# Side-chain replacements in an antibody Fv against an Anaerolineaceae archease

This site on an archease from Anaerolineaceae poses a mixed chemical problem. Its strands set hydrophobic side chains among charges of both signs, and its helical part is both nonpolar and acidic. A binder must cover the greasy surface without burying unpaired charge.

Target sequence: MNAKQGFREIDHTADAALRIWGETLPLLFQQAALGLYALAGVRTQAGEVGSQFIHLQGKDAESLLVNFLSELLFILNEDKILCQIDRLEIHENSLTGKLKQEKVLQIQKEIKAVTYHRLKITHNGSYYQTDLVLDV

Starting Fv: VH: QVQLVQSGAEVRKPGASVKVSCKASGDTFSTSLISWVRQAPGQGLEWMGSIVPILDETAYAQKFQGRVTITADESTSTAYMELSSLRSEDTAIYYCARSIYIYGAPDSWGKGTLVTVSS VL: DIQMTQSPSTLSASIGDRVTITCRASEGIRNALAWYQQKPGKAPKLLIYKASSLHSGAPSRFSGSGSGTDFTLTISSLQPDDFATYYCQQGKGDPLTFGGGTKLEIK

Here is the predicted structure of the unmutated complex.
């Protein structure tokens, strides 16, 4: 197999969960964002409607991921905006990137929160991986 | 804690250009958002544009598009703002500012560079 | 562009007063709002980011509140050092825009 980055939904009894991986930490973060939007069933109107730079801090990689996804979820729910992130830099516990905004036409499933439940980013020598539990 | 040291005051005639430098201390320059904000005498604050050096990505206020160029040199931790086709209404103090907060809220500001445009 | 309207433009107050300054955005900006203090001849200083988060260099008598379109900066007990001009700034999207400022003067 050769899946250098990706995500997939995994079983959870009460909430939703994703398994996420990437060759680099920024790629894992980008896949987590795509997974979040896929789980929510987001459909957008084509075309960029805005942009802005993002800069985030965390105590560790796990908290940085939760902060990042929680911000994306907040924007999604409040503004009905999907953020495309094609360039992302992570150095220590800081994240910087540029958000390209698309207007959301439909959200099929409400995601209430990004959780820390059993969140552990590990590296297996080839790629980073984590499971992510989302409160739905 | 970062300090932002700006180049000195400039006097220019209308139609000329000016380039202001902003040197950052510390080791977060490359990943920081560096913004340029101006303030005309007796006026409020006006964002001109920003750069994230490591991304080499800029954003400009549309009012200045085509007249402003913002660049960064990571090796010297220095940002530059060049404003061309100067007019008398471009007379202002030009600030550089650094942000590490999500929505581009500057937490450190240079002391400002006065640019005077007069005939 | 997102316009930021501050009120009042000038405010007179006495030491010890509770002071409130408001800022309204022309569209919803969630919590993407910052407050700055500026004294004559000096660069602005950050007081509040994300609408209500106190910047580590700002005195605890400053607080921010609001979300969406309406935001408030409050000084709980005015001190002599607080006479300055205050600006709000939205960070939802480019161009980043500032309010017109509120000048706080001693009564």
């Amino acid at each position: 197999m050769n899946a250098k980055q990706g995500f997939r939904e995994i079983d959870h009894t009460a909430d939703a969960a994703l398994r996420i991986w990437g060759e680099t930490l920024p790629l894992l973060f980008q896949q987590a964002a795509l997974g979040l939007y896929a789980l929510a069933g987001v459909r957008t109107q084509a075309g960029e409607v805005g942009s802005q730079f993002i800069h985030l801090q965390g105590k560790d990689a796990e908290s940085l991921l939760v902060n990042f996804l929680s911000e994306l979820l907040f924007i999604l729910n409040e503004d009905k905006i999907l953020c495309q992130i094609d360039r992302l830099e992570i150095h220590e516990n800081s994240l910087t990137g540029k958000l390209k905004q698309e207007k959301v036409l439909q959200i099929q499933k409400e995601i209430k929160a990004v959780t820390y439940h059993r969140l552990k980013i590990t590296h297996n020598g080839s790629y980073y991986q984590t499971d992510l539990v989302l409160d739905v | 804690q970062v300090q932002l040291v700006q180049s000195g005051a400039e006097v220019r005639k209308p139609g000329a250009s000016v380039k202001v430098s902003c040197k950052a201390s510390g080791d977060t320059f490359s990943t920081s958002l560096i913004s340029w904000v101006r303030q005309a005498p007796g006026q409020g604050l006006e964002w001109m544009g920003s750069i994230v050096p490591i991304l080499d990505e800029t954003a400009y206020a549309q009012k200045f598009q085509g007249r402003v160029t913002i660049t960064a040199d990571e090796s010297t931790s220095t940002a530059y703002m060049e404003l061309s086709s100067l007019r008398s209404e471009d007379t202002a103090i030009y600030y550089c500012a650094r942000s590490i907060y999500i929505y581009g809220a500057p937490d450190s500001w240079g002391k400002g560079t006065l640019v005077t445009v007069s005939s | 562009d997102i316009q930021m309207t501050q009120s009042p433009s000038t405010l007179s107050a006495s030491i010890g007063d509770r002071v409130t300054i408001t800022c309204r955005a022309s569209e919803g900006i969630r919590n993407a709002l910052a407050w700055y203090q500026q004294k004559p001849g000096k660069a602005p200083k950050l007081l509040i980011y994300k609408a209500s988060s106190l910047h580590s260099g700002a005195p605890s008598r400053f607080s921010g509140s609001g979300s969406g379109t309406d935001f408030t900066l409050t000084i709980s007990s005015l001190q002599p050092d607080d006479f300055a001009t205050y600006y709000c700034q939205q960070g939802k999207g480019d161009p980043l825009t500032f309010g017109g400022g509120t000048k706080l003067e001693i009564k």

All structures and binding outcomes are computational estimates, and none has been measured. Numbering is sequential along each chain. Antibody residues are marked heavy or light, and unmarked residues belong to the target. Each candidate is built on and compared with the best design so far.

## Heavy L55P + light D94E

Heavy Leu55 in CDR-H2 packs against Phe53, Arg87 and Gly97, with a backbone hydrogen bond to Arg87. Light Asp94 in CDR-L3 pairs backbones with Ser51. With both replacements, predicted affinity is much lower, and no reliable complex emerges. Proline may distort the loop, although the light replacement could also contribute.

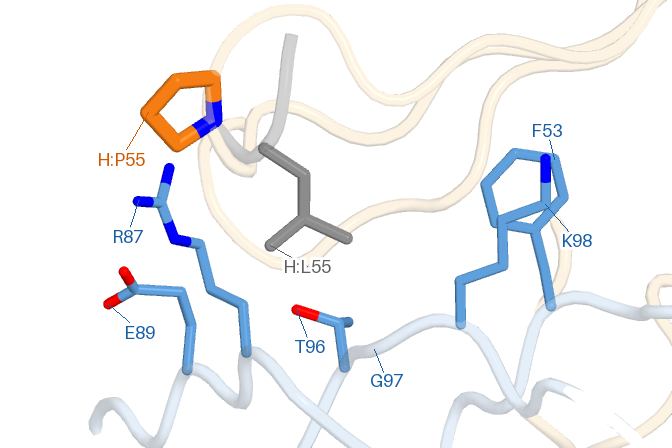
Heavy L55P near Phe53, Arg87 and Gly97, with the old side chain gray, the new one orange and target residues blue. Throughout, dashed lines are the polar contacts of just the one model drawn; a bond that most other predictions lack is treated as absent in the text.

## Heavy Y103F + light G91T

Heavy Tyr103 in CDR-H3 packs on and hydrogen-bonds to Glu71, while light Gly91 makes a backbone hydrogen bond to Gln52. Once these replacements are made, the modelled interaction is severely undermined and its geometry uncertain. Phenylalanine lacks a hydroxyl for the carboxylate, and threonine may crowd the glycine's space.

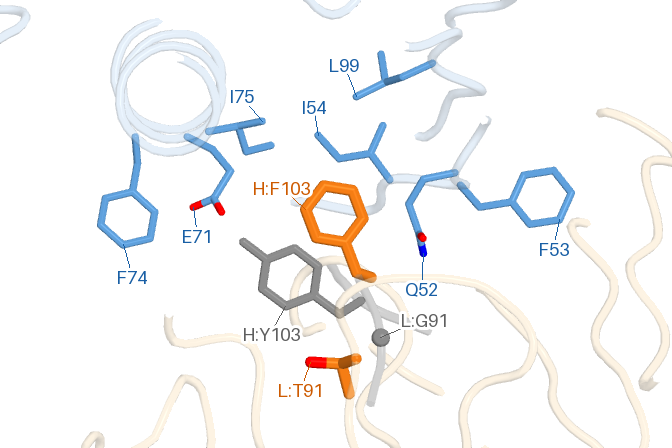
Heavy Y103F + light G91T near Gln52, Glu71 and Phe74.

## Heavy I100R + heavy Y103R

Heavy Ile100 contacts His55 by packing and a backbone hydrogen bond, and heavy Tyr103 engages Glu71. The pair is predicted to be strongly affinity-reducing, with no dependable docking. Arginine could in principle pair with Glu71, but may be a poor substitute for the rigid ring.

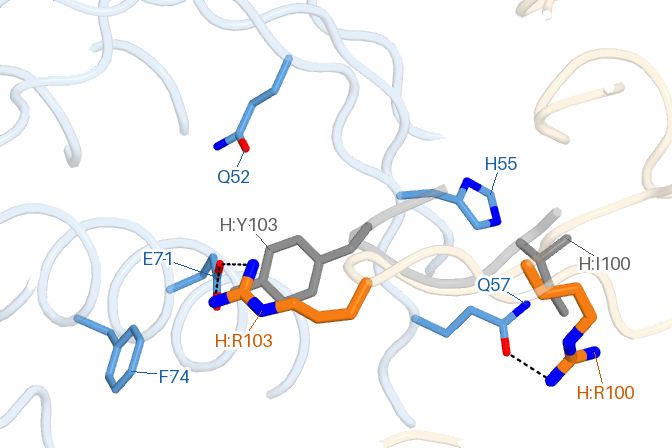
Heavy I100R + heavy Y103R near His55 and Glu71.

## Heavy D56N + light G93F

Heavy Asp56 has no stable target contact, and light Gly93 grazes Ser51 and Gln52. This candidate is predicted to reduce affinity sharply, and cannot be placed confidently. A phenyl ring may not fit so near the target strand, though its effect is not isolated.

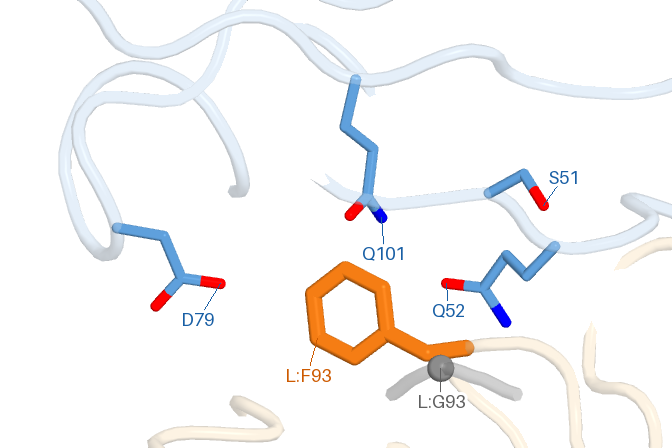
Light G93F, overlaid on the earlier design's pose, near Ser51 and Gln52.

## Heavy L55I + heavy P106M

Heavy Leu55 lies against Phe53, Arg87 and Gly97, whereas heavy Pro106 makes no lasting contact. With these in the sequence, predicted affinity is higher, and both are carried forward.

Heavy Ile55 keeps the backbone bond and packs on Arg87, Glu89 and Gly97, while heavy Met106 stays off the target. Heavy Glu57 gains packing on Arg87 and heavy Ala59 on Phe53, although backbone bonds to His55 and Gln52 are lost elsewhere. Beta branching may settle CDR-H2 against the strands, but an indirect effect of methionine remains possible.

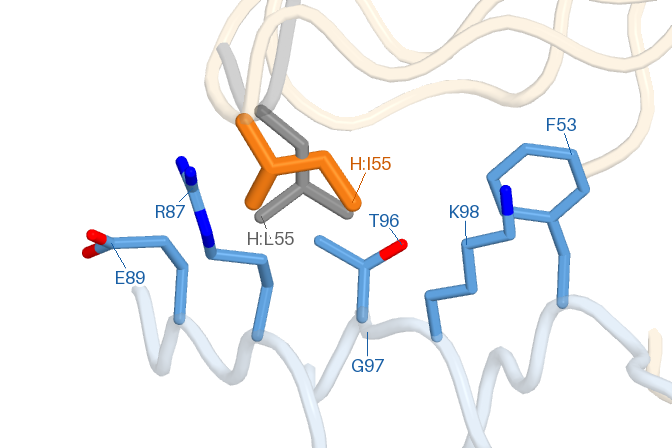
Heavy L55I near Phe53, Arg87, Glu89 and Gly97.

## Heavy I102V + light G28A

Heavy Ile102 packs on Leu56 and Glu71, and light Gly28 brushes Asp79. After these replacements, the computed interaction is greatly weakened. Valine retains Leu56 but loses Glu71, alanine makes no stable contact, and the backbone pairing with Ser51 disappears. Valine may be too short to span strand and helix.

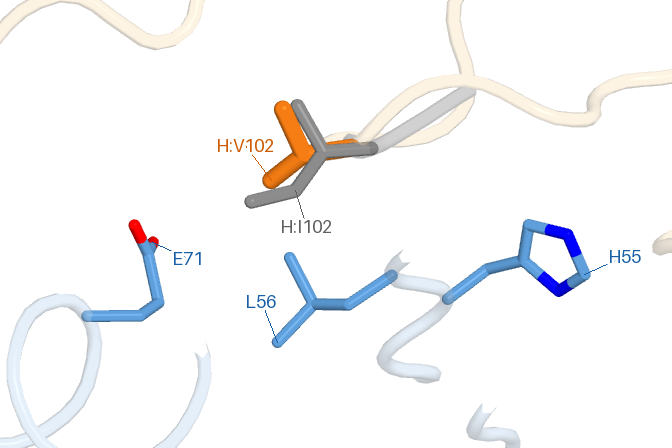
Heavy I102V near Leu56 and Glu71.

## Heavy I55E

Heavy Ile55 packs on Arg87, Glu89 and Gly97. The replacement is classed as strongly affinity-reducing in the prediction, which yields no trustworthy complex. Despite the nearby Arg87, a carboxylate probably suffers from partial burial and repulsion by Glu89.

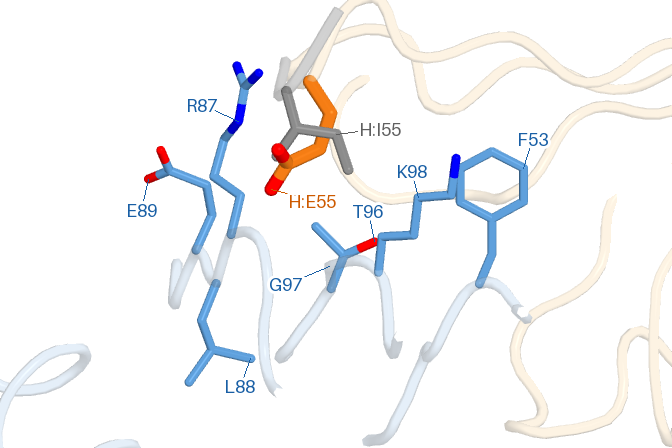
Heavy I55E near Arg87, Glu89 and Gly97.

## Heavy T28S + heavy I102L

Heavy Thr28 in CDR-H1 has no steady contact, and heavy Ile102 touches Leu56 and Glu71. The pair is predicted to enhance affinity and is retained. Leucine keeps both partners, serine remains unengaged, and heavy Thr31 gains a backbone hydrogen bond to Thr96. Leucine preserves the reach that valine lacks, but the gain could come from either loop.

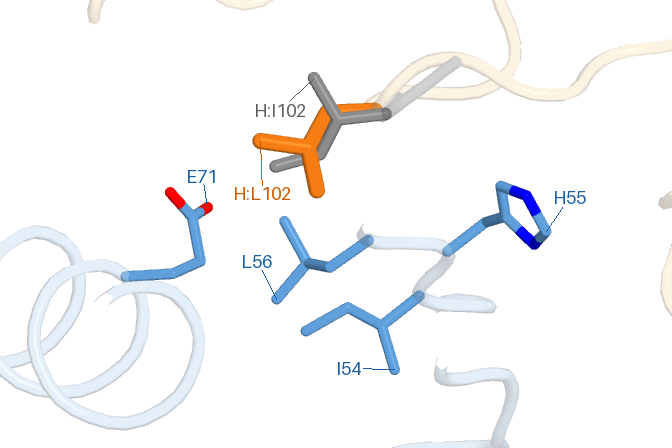
Heavy I102L near Leu56 and Glu71.

## Heavy S99T + heavy I100R

Heavy Ser99 makes no persistent contact, and heavy Ile100 now only skims His55. With both replaced, affinity is expected to be far lower, and the binding mode is unresolved. These sparse contacts do not explain the loss; a change in CDR-H3 shape is one possibility.

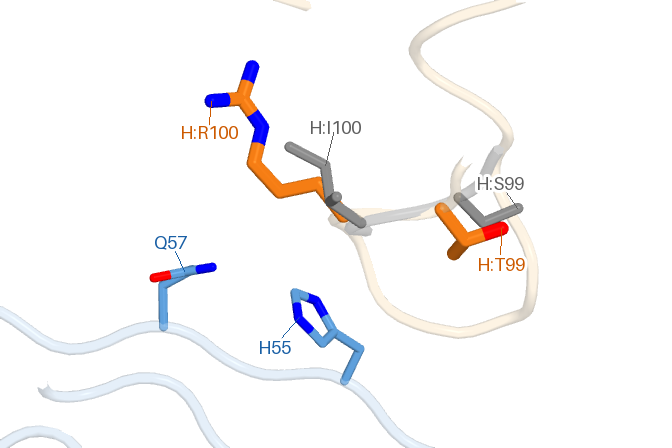
Heavy S99T + heavy I100R near His55 and Gln57.

## Heavy Y103S + light D94N

Heavy Tyr103 holds Glu71, and light Asp94 bonds to Ser51 both backbone to backbone and through a second hydrogen bond. Once the pair is introduced, the predicted interaction is badly undermined. Serine loses Glu71, asparagine merely grazes Phe53, and heavy Leu102 leaves Leu56 as CDR-H3 forms new backbone bonds to His55 and Gln52. A hydroxyl without the ring's reach appears insufficient to anchor the loop.

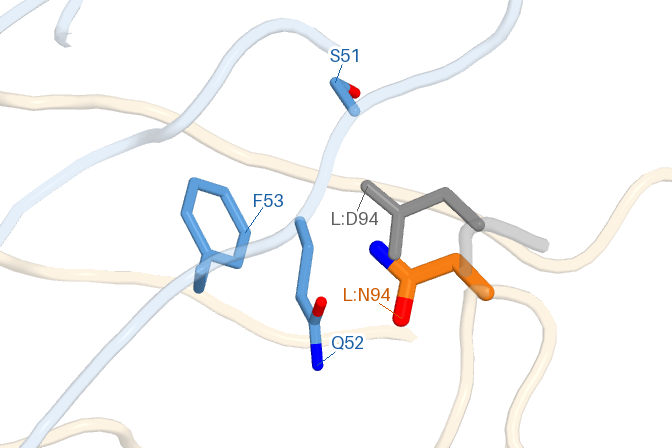
Light D94N near Ser51, Gln52 and Phe53.

## Heavy I100S + heavy Y103W

Heavy Ile100 lightly touches His55, and heavy Tyr103 bonds to Glu71. The prediction marks this pair as strongly affinity-reducing, without a credible pose. Tryptophan is bulkier and places its hydrogen-bond donor differently, which may spoil the fit, though serine may share the responsibility.

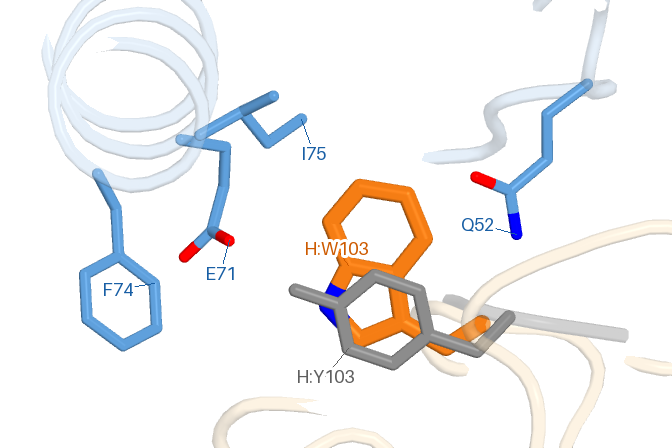
Heavy Y103W near Glu71, Phe74 and Ile75.

## Heavy S50T

Heavy Ser50 in CDR-H2 makes only marginal contact with Phe53. This replacement is predicted to enhance affinity and joins the best design so far. Threonine packs on Phe53, probably through its added methyl group. Heavy Ile54 gains Thr96 and heavy Glu57 forms a salt bridge with Arg87, while a backbone bond to Lys98 and the second bond to Ser51 lapse.

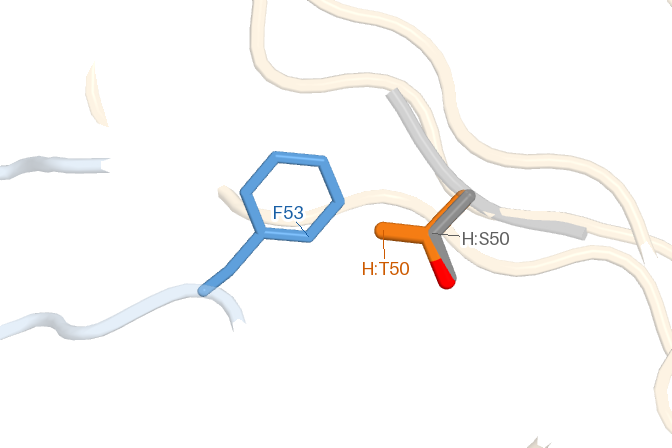
Heavy S50T beside Phe53.

## Heavy E57R + heavy A59Y

Heavy Glu57 packs on Phe53 and forms salt bridges with Arg87 and Lys98, despite lying near Asp86. Heavy Ala59 also touches Phe53. With these replacements in place, computed affinity is much lower and no convincing complex is found. Arginine would face two positive charges, and tyrosine may overfill the space beside Phe53.

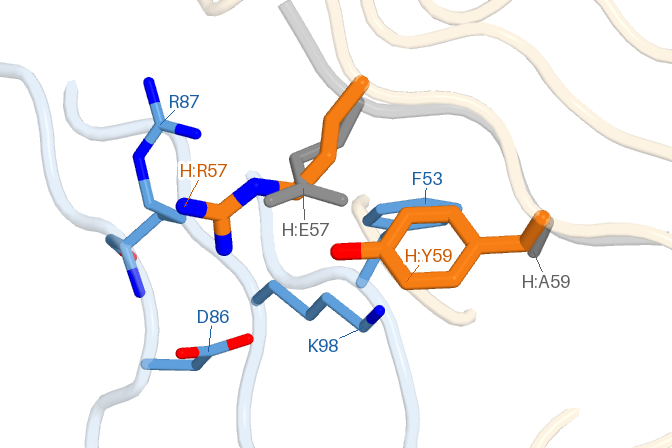
Heavy E57R + heavy A59Y, overlaid on the earlier design's pose, near Phe53, Asp86, Arg87 and Lys98.

## Heavy I55L + light K92E

Heavy Ile55 packs on Phe53, Arg87, Glu89 and Gly97, and light Lys92 makes a backbone hydrogen bond to Gln101. After both changes, the modelled interaction is greatly weakened, with no settled orientation. Leucine docks in the starting design, so suspicion falls more on glutamate, which may repel Asp79, the lysine's original salt-bridge partner.

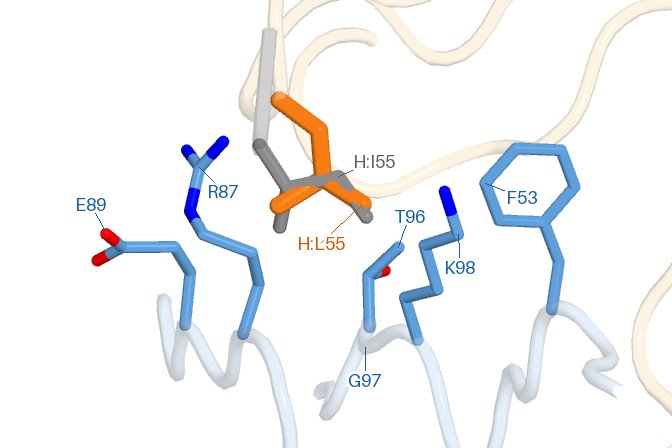
Heavy I55L near Phe53, Arg87, Glu89 and Gly97.

## Heavy I100R + light D94N

Heavy Ile100 grazes His55, and light Asp94 pairs backbones with Ser51. The combination is predicted to be affinity-enhancing and is carried forward.

Both new residues keep those contacts. Heavy Ile55 gains Lys98 and light Lys92 regains its salt bridge with Asp79, while heavy Glu57 loses its bridge to Arg87. Added positive charge may suit the acidic helix, but neither replacement is isolated. Each appears earlier in unfavorable pairs, suggesting that the accompanying changes at heavy 99 or 103 drive those losses.

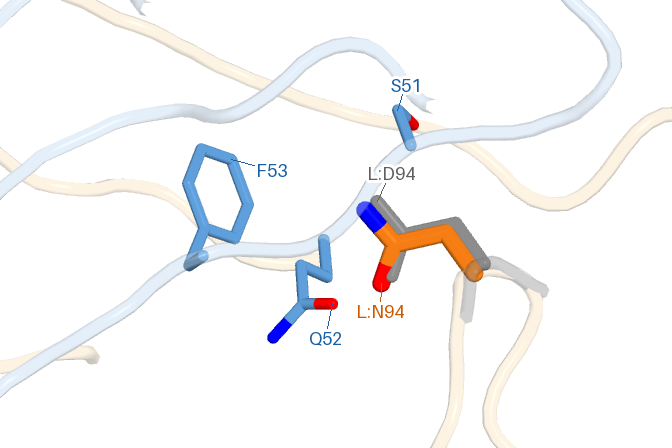
Light D94N near Ser51, Gln52 and Phe53.

## Heavy I55L + light R30G

Heavy Ile55 contacts Phe53, Arg87, Glu89, Gly97 and Lys98. Light Arg30 in CDR-L1 lies across Phe74, Ile75, Glu78 and Asp79, forming a salt bridge with the last. The pair is predicted to reduce affinity greatly.

Leucine gives up Phe53 and Lys98 and gains Thr96. Glycine offers only a backbone bond to Asp79, and light Lys92 also loses its bridge there. Weaker helix coverage is the likelier cause, although leucine may contribute.

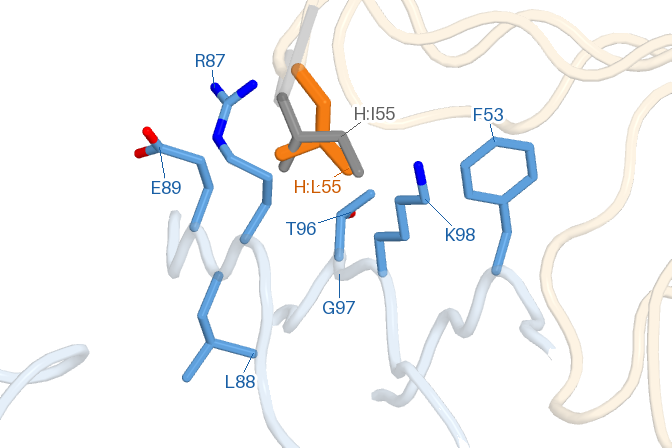
Heavy I55L near Phe53, Arg87, Thr96 and Lys98.

## Heavy E57D + light N94S

Heavy Glu57 packs on Phe53, Arg87 and Lys98, with a salt bridge to Lys98, and light Asn94 pairs with the Ser51 backbone. With both replaced, predicted affinity is lower. Aspartate keeps the bridge but loses Arg87, serine loses Ser51, and heavy Ile55 loses its backbone bond and some packing. Correct charge without sufficient length may leave CDR-H2 poorly seated, though the lost Ser51 pairing could matter as much.

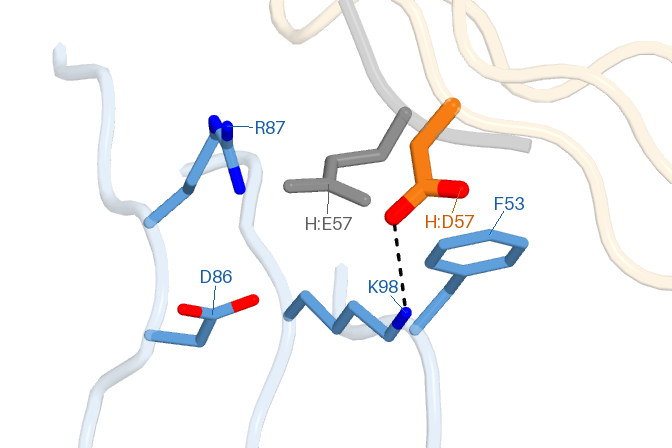
Heavy E57D near Phe53, Asp86, Arg87 and Lys98.

## Final design and preferences of the site

The best design overall carries heavy T28S + S50T + L55I + I100R + I102L + P106M and light D94N. Its predicted binding is far better than that of the start, with a confidently modelled interface.

Final Fv: VH: QVQLVQSGAEVRKPGASVKVSCKASGDSFSTSLISWVRQAPGQGLEWMGTIVPIIDETAYAQKFQGRVTITADESTSTAYMELSSLRSEDTAIYYCARSRYLYGAMDSWGKGTLVTVSS VL: DIQMTQSPSTLSASIGDRVTITCRASEGIRNALAWYQQKPGKAPKLLIYKASSLHSGAPSRFSGSGSGTDFTLTISSLQPDDFATYYCQQGKGNPLTFGGGTKLEIK

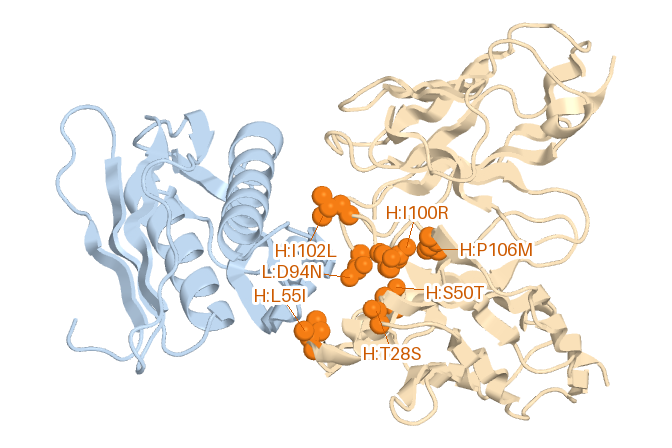
The final complex, with the target pale blue, the binder pale orange and side chains that differ from the start as orange spheres.

On the strands, the predictions favor compact, largely nonpolar side chains around Phe53, supplied by heavy Leu33, Thr50, Val52, Ile55 and Ala59. Heavy 55 suits a branched hydrocarbon, and heavy 57 an acid long enough to lie along Arg87 and pair with Lys98. Light Asn94 maintains the backbone pairing with Ser51.

Toward the helix, they favor leucine at heavy 102 against Leu56 and tyrosine at heavy 103 for Glu71. Long, basic side chains at light 30 and 92 complement Asp79, with light Arg30 also covering Phe74 and Ile75.

The clearest predicted liability is an acid at heavy 55. Paired replacements also argue, less directly, against replacing heavy Tyr103, placing proline at heavy 55, shortening heavy 57 or 102, reversing charge at heavy 57 or light 92, removing light Arg30, and enlarging the CDR-L3 glycines.